A phenylalanine on a helix of the target, the PTS sugar transporter subunit IIA from an unclassified Gemella, offered a broad, nonpolar ring to an approaching protein. The binder in this case was a nanobody, altered by a few swaps at a time. All structures and binding effects described here were computed, and would need confirming by experiment.

Target sequence: MIVDILKVNKTENIEGVYREVADYLHTNKILADKCVFFEELKHREELGSIKIYDDVYLPHILSENILKNIILRVDGYREKVLFILIGNADEEVRSKIFRIITKLLDRNFIEELFRYSKQEFEEKIKII

Starting nanobody sequence: EVQLVESGGGLVQAGGSLRLSCVASGIDISGHIMAWYRQPPGNERDWVATIYYDETEYADSVKGRFTVSRDNAKNTLYLQMNSLEPEDTATYYCWDLERNIWGQGTLVTVSS

Co-folded model of the target and the binder:
């Protein structure tokens, strides 16, 4: 599972964050098709809001369009955004994702997670 | 229409127990990540417990005292609360992560 941080620039809204994230993921061969990704995000949002708190977005997708499992923290946006993107989810991966998501439901953990350096962020997610 | 409806709240003395229920309609909650939250009077909602299939996790403040469970045949989520303390006084909410929907809440008051 890849754990990474993307700093976005000049991003006015969440859709701009999605575009920068999609470009990054596609360039790094993590995402097969950007158009499918936007459709999947739209479909997920139609099921219910991905905002777990007023200032925290947790976009999460399970899809064959995701070539490598990744947890991506977004820096440089006014709200906190954490992507959980899974292409291949056996029982071990699902259990790991459950534990990570559960920790993210603790507001204090989210606050700490967004203060970490990249190395600290990777280490913290790894030990979950 | 998709709904979560909590019940089972009430007044209980410290050291007592309550069992909360959350009945889902309009969705099948099996396979969903579901959670209980609570909102103490005048405070923000706090996470209490999460369940996914047969895996559970708990906030440190309730671990060992509360048990979350699910009856898929009844499409119902439960929270068994034992050894209740006055600090457990709150409105308890059921939440479905996948739909990001909340129930209306059920009030639990723990008196000393």
């Amino acid at each position: 599972m890849i754990v990474d941080i993307l700093k976005v620039n000049k991003t006015e809204n969440i859709e701009g964050v999605y575009r920068e994230v999609a470009d990054y993921l596609h360039t790094n061969k993590i995402l097969a098709d950007k158009c499918v990704f936007f459709e999947e995000l739209k479909h997920r949002e139609e099921l219910g809001s991905i905002k777990i708190y007023d200032d925290v977005y947790l976009p999460h997708i399970l899809s064959e369009n995701i070539l490598k499992n990744i947890i991506l923290r977004v820096d440089g946006y006014r709200e906190k955004v954490l992507f959980i993107l899974i292409g291949n989810a056996d029982e071990e991966v699902r259990s790991k994702i459950f534990r990570i998501i559960t920790k993210l439901l603790d507001r204090n953990f989210i606050e700490e997670l967004f203060r970490y350096s990249k190395q600290e962020f990777e280490e913290k997610i790894k030990i979950i | 229409e998709v709904q979560l409806v909590e019940s089972g709240g009430g007044l209980v003395q410290a050291g007592g127990s309550l069992r909360l229920s959350c009945v889902a309609s309009g969705i099948d909650i099996s396979g969903h990540i579901m959670a209980w939250y609570r909102q103490p009077p005048g405070n923000e909602r706090d996470w209490v417990a999460t369940i996914y299939y047969d895996e559970t996790e708990y906030a440190d403040s309730v671990k060992g005292r509360f048990t979350v469970s699910r009856d898929n045949a009844k499409n119902t989520l439960y929270l068994q609360m034992n050894s209740l303390e006055p600090e457990d006084t709150a409105t308890y909410y059921c939440w479905d992560l996948e739909r990001n929907i909340w129930g209306q809440g059920t009030l639990v008051t723990v008196s000393s």

Numbering runs sequentially along each chain rather than by an antibody scheme. The ring belonged to target Phe98, and the nanobody's CDR2 loop met it with Thr50, Tyr52, Glu55 and Glu57. Further along the helical surface, target Ile101 met Ile33 of CDR1, while target Thr102 and Leu105 lay against framework Trp47. CDR3 added nonpolar contacts through Trp95 and Leu97, and hydrogen bonds to target Arg44, Ser49 and Lys51. This was the first working design, the standard for comparison until a variant bettered it.

Incorporating Glu55Ile and Glu57Ile in CDR2, with Arg99Leu in CDR3, was predicted to reduce affinity sharply. No reliable binding mode emerged. Both glutamates had rested on target Phe98, and Glu55 had hydrogen-bonded to target Ser95, which an isoleucine side chain cannot do. Binder Arg99 had only grazed the target. The loss could not be assigned to any one swap, and all were discarded.

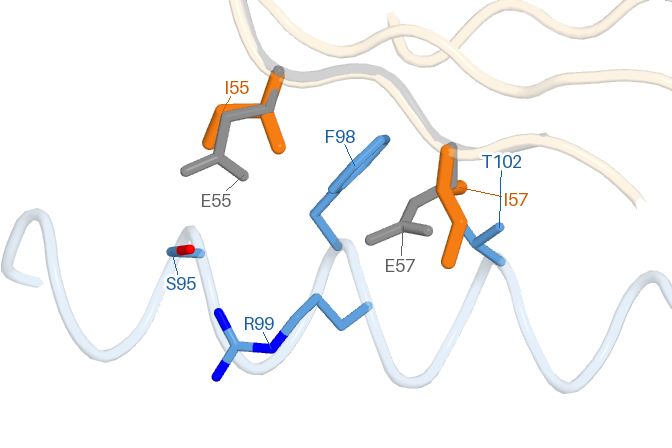
Glu55Ile and Glu57Ile, laid onto the earlier pose near target Ser95, Phe98, Arg99 and Thr102, with old side chains gray, new ones orange and target residues blue. Each close-up shows one of several predicted models, with close polar atoms joined by dashes; the text counts only contacts that most of the models share.

With Ile33Phe and Tyr52Lys swapped in, the nanobody ended up a stronger binder in the model. Ile33 had reached only target Ile101, whereas the phenyl ring spanned target Phe98, Ile101, Thr102 and Leu105. Lys52 kept the tyrosine's contact with target Phe98. Elsewhere, Thr50 gained a hydrogen bond to target Thr102, and Leu97 reached target His60. Fuller coverage of this largely nonpolar patch was a plausible cause, though neither swap was tested alone. Both entered the working design.

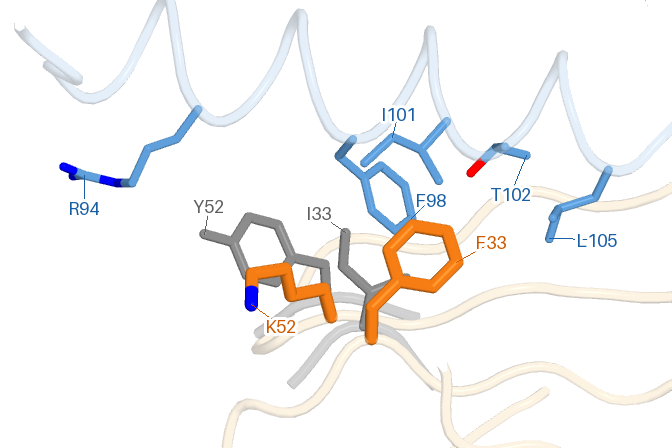
Ile33Phe and Tyr52Lys beside target Arg94, Phe98, Ile101, Thr102 and Leu105.

Binding-wise, the variant with Phe33Tyr, Thr50Asn and Lys52His was predicted to be severely impaired. Its contacts gave little warning. Tyr33 hydrogen-bonded to both the side chain and backbone of target Thr102, Asn50 kept a bond to that threonine and reached target Leu105, and His52 stayed on target Phe98. Burying polar groups may have cost more in lost hydration than the bonds repaid. The swaps were dropped.

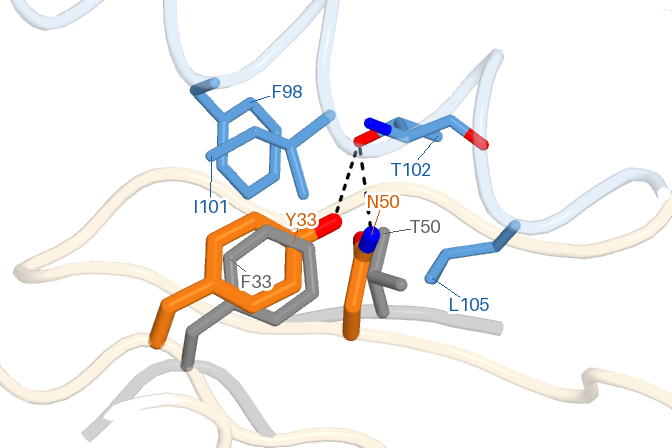
Phe33Tyr and Thr50Asn near target Phe98, Ile101, Thr102 and Leu105.

For the variant with Lys52Met and Leu97Gln, computed binding deteriorated. Met52 added target Arg94 to its contact with target Phe98, and binder Tyr53 also reached that arginine. Gln97, however, gave up the leucine's packing against target His60 and Ile101 and its backbone bond to target Arg44, gaining a hydrogen bond to the histidine instead. Trading nonpolar contact for a polar one may have outweighed the gains in CDR2. Neither swap was kept.

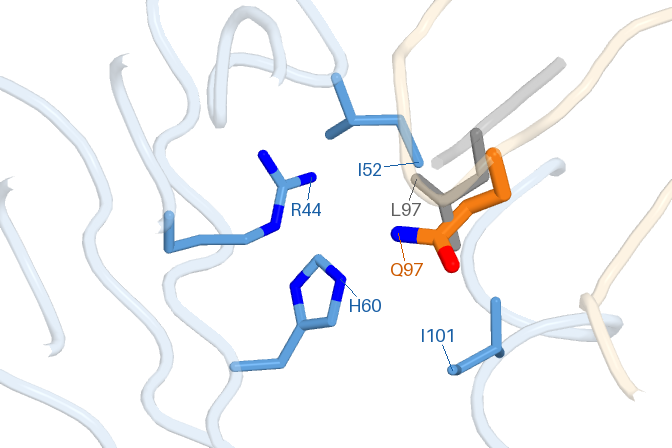
Leu97Gln among target Arg44, Ile52, His60 and Ile101.

The predicted affinity class for Ala35Asn, in CDR1, was heavily compromised. Both residues merely brushed target Leu105, but the neighbors suffered: Phe33 lost target Thr102 and Leu105, and Trp47 lost target Thr102. The larger, polar amide probably disturbed the seating of these rings, so a residue with little contact of its own still mattered. Alanine stayed.

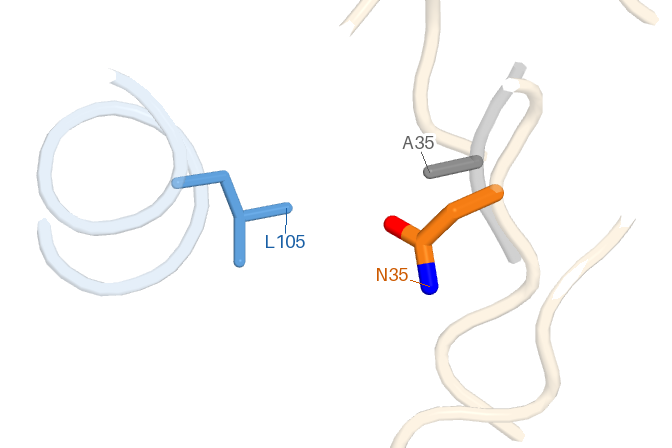
Ala35Asn beside target Leu105.

Incorporating Thr56Ile in CDR2 and Leu97Thr in CDR3 was expected to weaken binding greatly, and the complex could not be modelled with confidence. Thr56 had been at the fringe of target Phe98, while Leu97 had lain against target His60 and Ile101. A short, polar threonine seemed a poor substitute there, though the other swap could have contributed. Both were rejected.

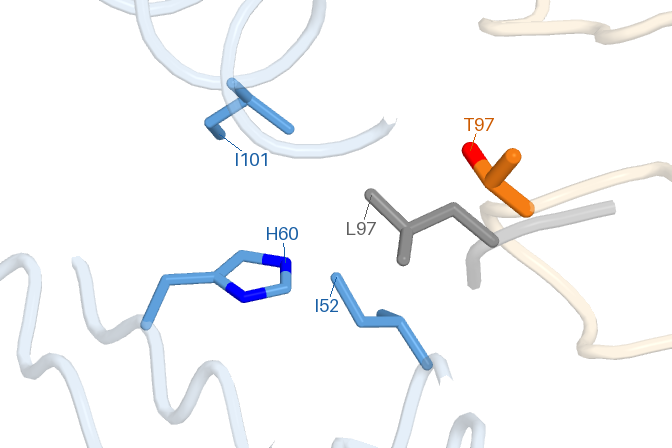
Leu97Thr with target Ile52, His60 and Ile101.

Swapping in Phe33Leu, Lys52Tyr and Leu97Phe left a much weaker binder by prediction. Leu33 held target Phe98 and Ile101 but fell short of target Thr102 and Leu105, and Thr50 lost its hydrogen bond. Tyr52 added target Arg94. Phe97 added target Leu58, although the backbone bond to target Arg44 disappeared. Thinner coverage of the helix was a possible cause, but the effects were entangled. The working design stood.

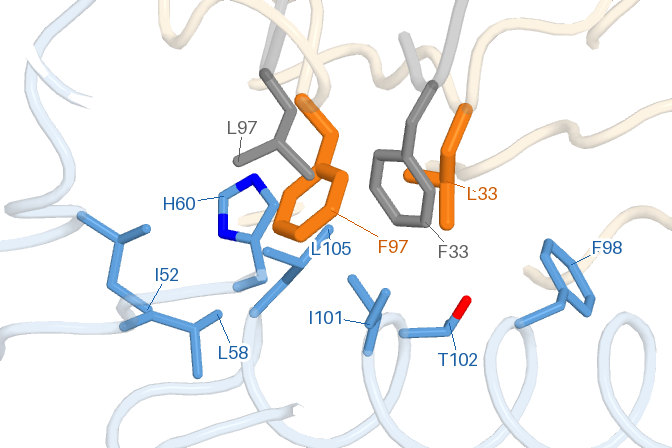
Phe33Leu and Leu97Phe with target Leu58, His60, Phe98, Ile101, Thr102 and Leu105.

Binding-wise, the Glu98Asp variant in CDR3 was computed to be impaired. In the working design, binder Glu98 had only skimmed target Arg44 and Leu47, whereas the shorter aspartate, with the same charge, made a backbone hydrogen bond to the arginine. The contacts did not explain the decline, and glutamate was retained.

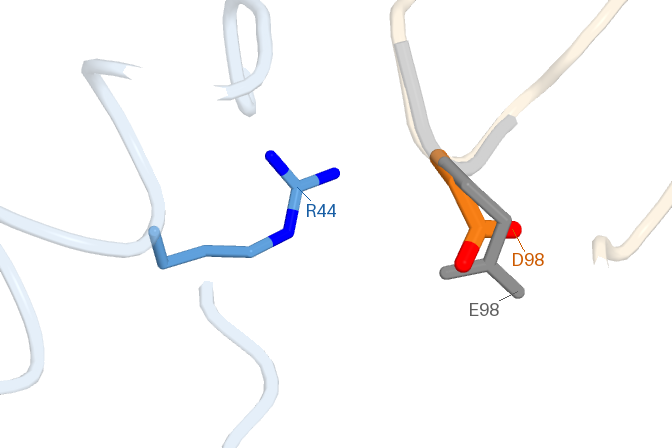
Glu98Asp beside target Arg44.

For the Arg99Lys variant, predicted binding fell steeply. Binder Arg99 had by now settled against target Leu47, which lysine scarcely reached. Binder Tyr37 gained target Leu105, while Phe33 lost target Thr102. The charge was conserved, so the broad, flat guanidinium group may have mattered to how the nanobody sat. Arginine remained.

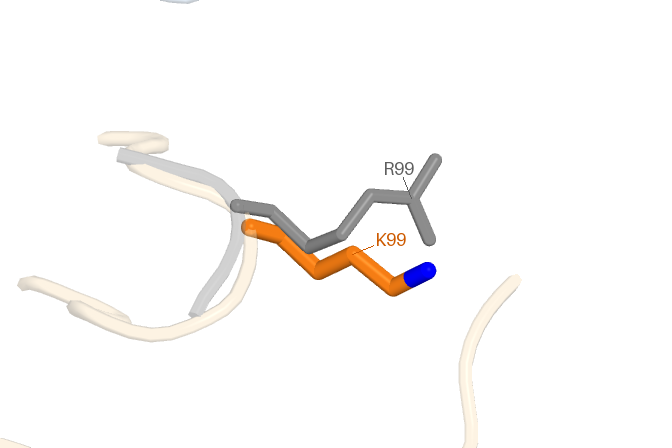
Arg99Lys, with the old binder laid onto the new pose and no target residue close enough to be drawn.

The pair Trp95Ile and Glu98Thr fell into a far lower class of predicted affinity, with no dependable docking geometry. Trp95 had bridged target Ile52 and Leu105, a span that isoleucine would probably struggle to cover. The second swap also removed a negative charge near target Arg44, so the blame could not be divided. Neither was adopted.

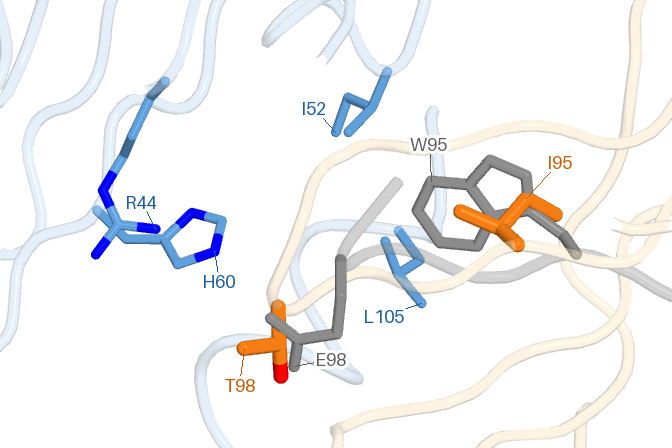
Trp95Ile and Glu98Thr with target Arg44, Ile52, His60 and Leu105.

Incorporating Leu97Gly alone was predicted to cut affinity drastically. Without a side chain, the position lost target His60 and Ile101 and kept only a glancing approach to target Arg44. The damage spread, as Phe33 lost target Thr102 and Trp95 lost target Ile52. This suggested that bulk at position 97 both filled space against the target and steadied nearby contacts. The swap was set aside.

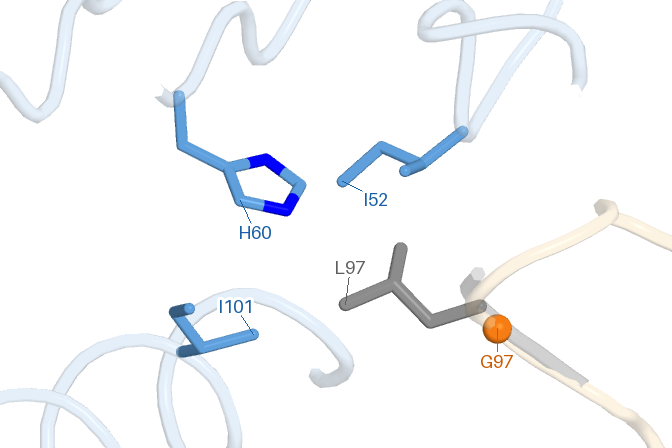
Leu97Gly near target Ile52, His60 and Ile101.

With Phe33His and Thr50Asn swapped in, the modelled binder ended up far weaker. The smaller, more polar imidazole touched target Phe98 and Ile101 but no longer target Thr102 or Leu105. Asn50 again bonded to target Thr102 and reached target Leu105. Aromaticity at position 33 did not seem sufficient, although Asn50, shared with the Phe33Tyr variant, could have harmed both. The working design was unchanged.

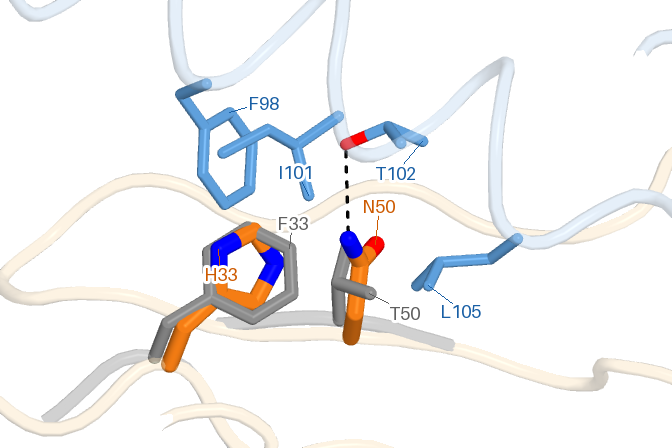
Phe33His and Thr50Asn against target Phe98, Ile101, Thr102 and Leu105.

Binding-wise, the variant with Thr50Pro and Ile51Asp was predicted to be badly impaired, and its placement on the target was uncertain. Proline lacks the hydroxyl with which Thr50 could bond to target Thr102, and it constrains the backbone. Ile51 had hardly met target Phe98, but this position usually faces a nanobody's core, where a charge is costly. Either swap might have distorted CDR2, and both were abandoned.

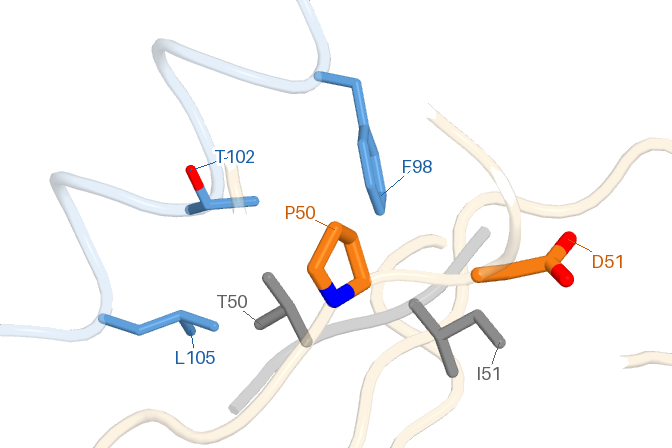
Thr50Pro and Ile51Asp near target Phe98, Thr102 and Leu105.

For the Glu57Met variant, computed binding improved. Methionine preserved the glutamate's contacts with target Phe98 and Thr102 and added packing against target Arg99. A flexible, uncharged chain probably suited the ring and the arginine's hydrocarbon stem better than a carboxylate did. The earlier isoleucine here had been branched and accompanied by other swaps, so it had been no clean test of nonpolar character. Met57 joined the working design.

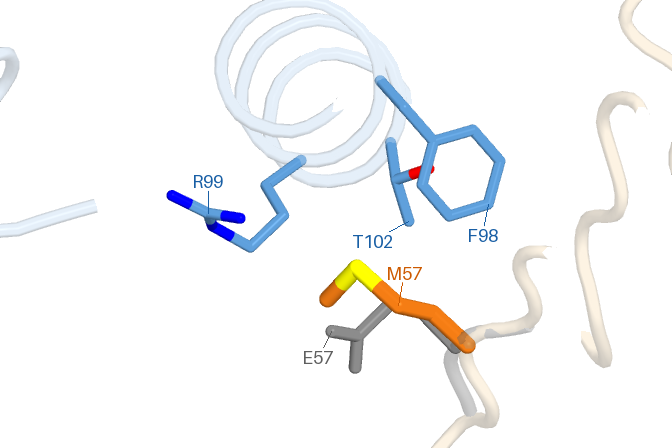
Glu57Met with target Phe98, Arg99 and Thr102.

The expected affinity class for Thr50Leu, Glu98Tyr and Asn100Ser together was severely compromised, and no convincing complex was found. Leucine could not replace the hydrogen bond from Thr50 to target Thr102, and serine may have been too short to reproduce those from Asn100 to the backbone of target Ser49 and Lys51. Tyrosine also put a large ring at a lightly engaged position. None was isolated, and none was kept.

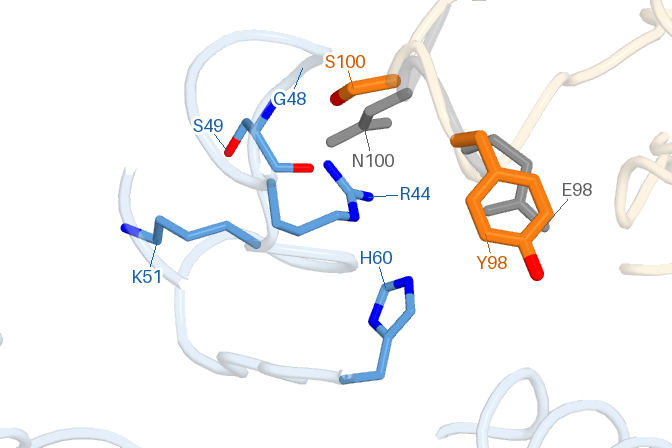
Glu98Tyr and Asn100Ser, laid onto the earlier pose near target Arg44, Gly48, Ser49, Lys51 and His60.

Incorporating His32Arg in CDR1, Lys52Gln and Leu97Phe was predicted to boost affinity. Neither residue at position 32 made a lasting target contact. Gln52 lay against target Arg94 as well as Phe98, and Phe97 covered target Leu58, His60 and Ile101. These gains apparently outweighed the loss of position 97's backbone bond, of Trp95's contact with target Ile52, and of binder Arg99's with target Leu47. Phe97 had earlier fared poorly alongside Leu33 and Tyr52, so its value may have depended on its partners. All three swaps were carried forward.

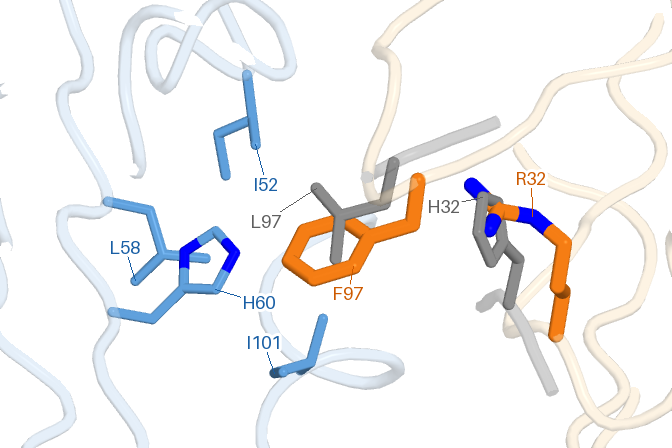
His32Arg and Leu97Phe, with target Ile52, Leu58, His60 and Ile101.

This was the best design overall. It differed from the start by His32Arg, Ile33Phe, Tyr52Gln, Glu57Met and Leu97Phe, had a confidently modelled interface, and was predicted to bind far better.

Final nanobody sequence: EVQLVESGGGLVQAGGSLRLSCVASGIDISGRFMAWYRQPPGNERDWVATIQYDETMYADSVKGRFTVSRDNAKNTLYLQMNSLEPEDTATYYCWDFERNIWGQGTLVTVSS

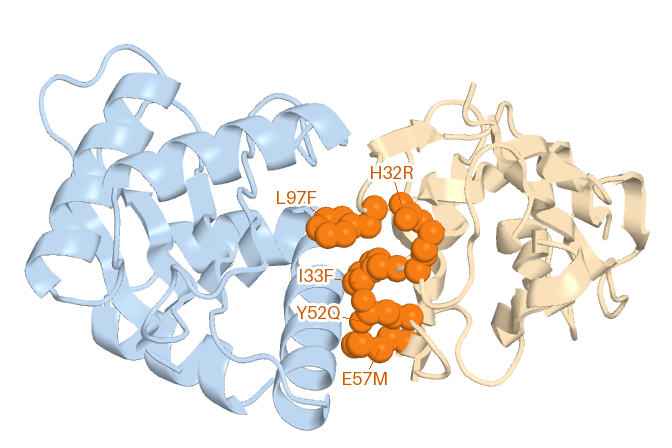
The final complex, with the target pale blue, the binder pale orange and side chains that differ from the start as orange spheres.

The predictions favored broad nonpolar coverage of target Phe98, Ile101, Thr102 and Leu105. On the binder, that meant phenylalanine at 33, flanked by Trp47 and Trp95, and a flexible methionine at 57. Position 97 appeared to need a large hydrophobic side chain, leucine or phenylalanine, against target His60 and Ile101. Position 52 accepted long chains with polar tips, lysine or glutamine, beside target Phe98.

The favored design also kept well-placed polar partners: Thr50 for target Thr102, Glu55 for a hydrogen bond to target Ser95 and a salt bridge to target Arg99, the backbone of Glu98 for target Arg44, and Asn100 for the target's loop backbone.

Single swaps argued against enlarging Ala35 to a polar amide, stripping the side chain from position 97, or making even conservative changes to binder Glu98 and Arg99. Combined swaps cautioned, less firmly, against smaller or more polar residues at 33 and 97 and against replacing Thr50. On this surface, new hydrogen bonds were no guarantee of better predicted binding, while every improvement came with wider packing.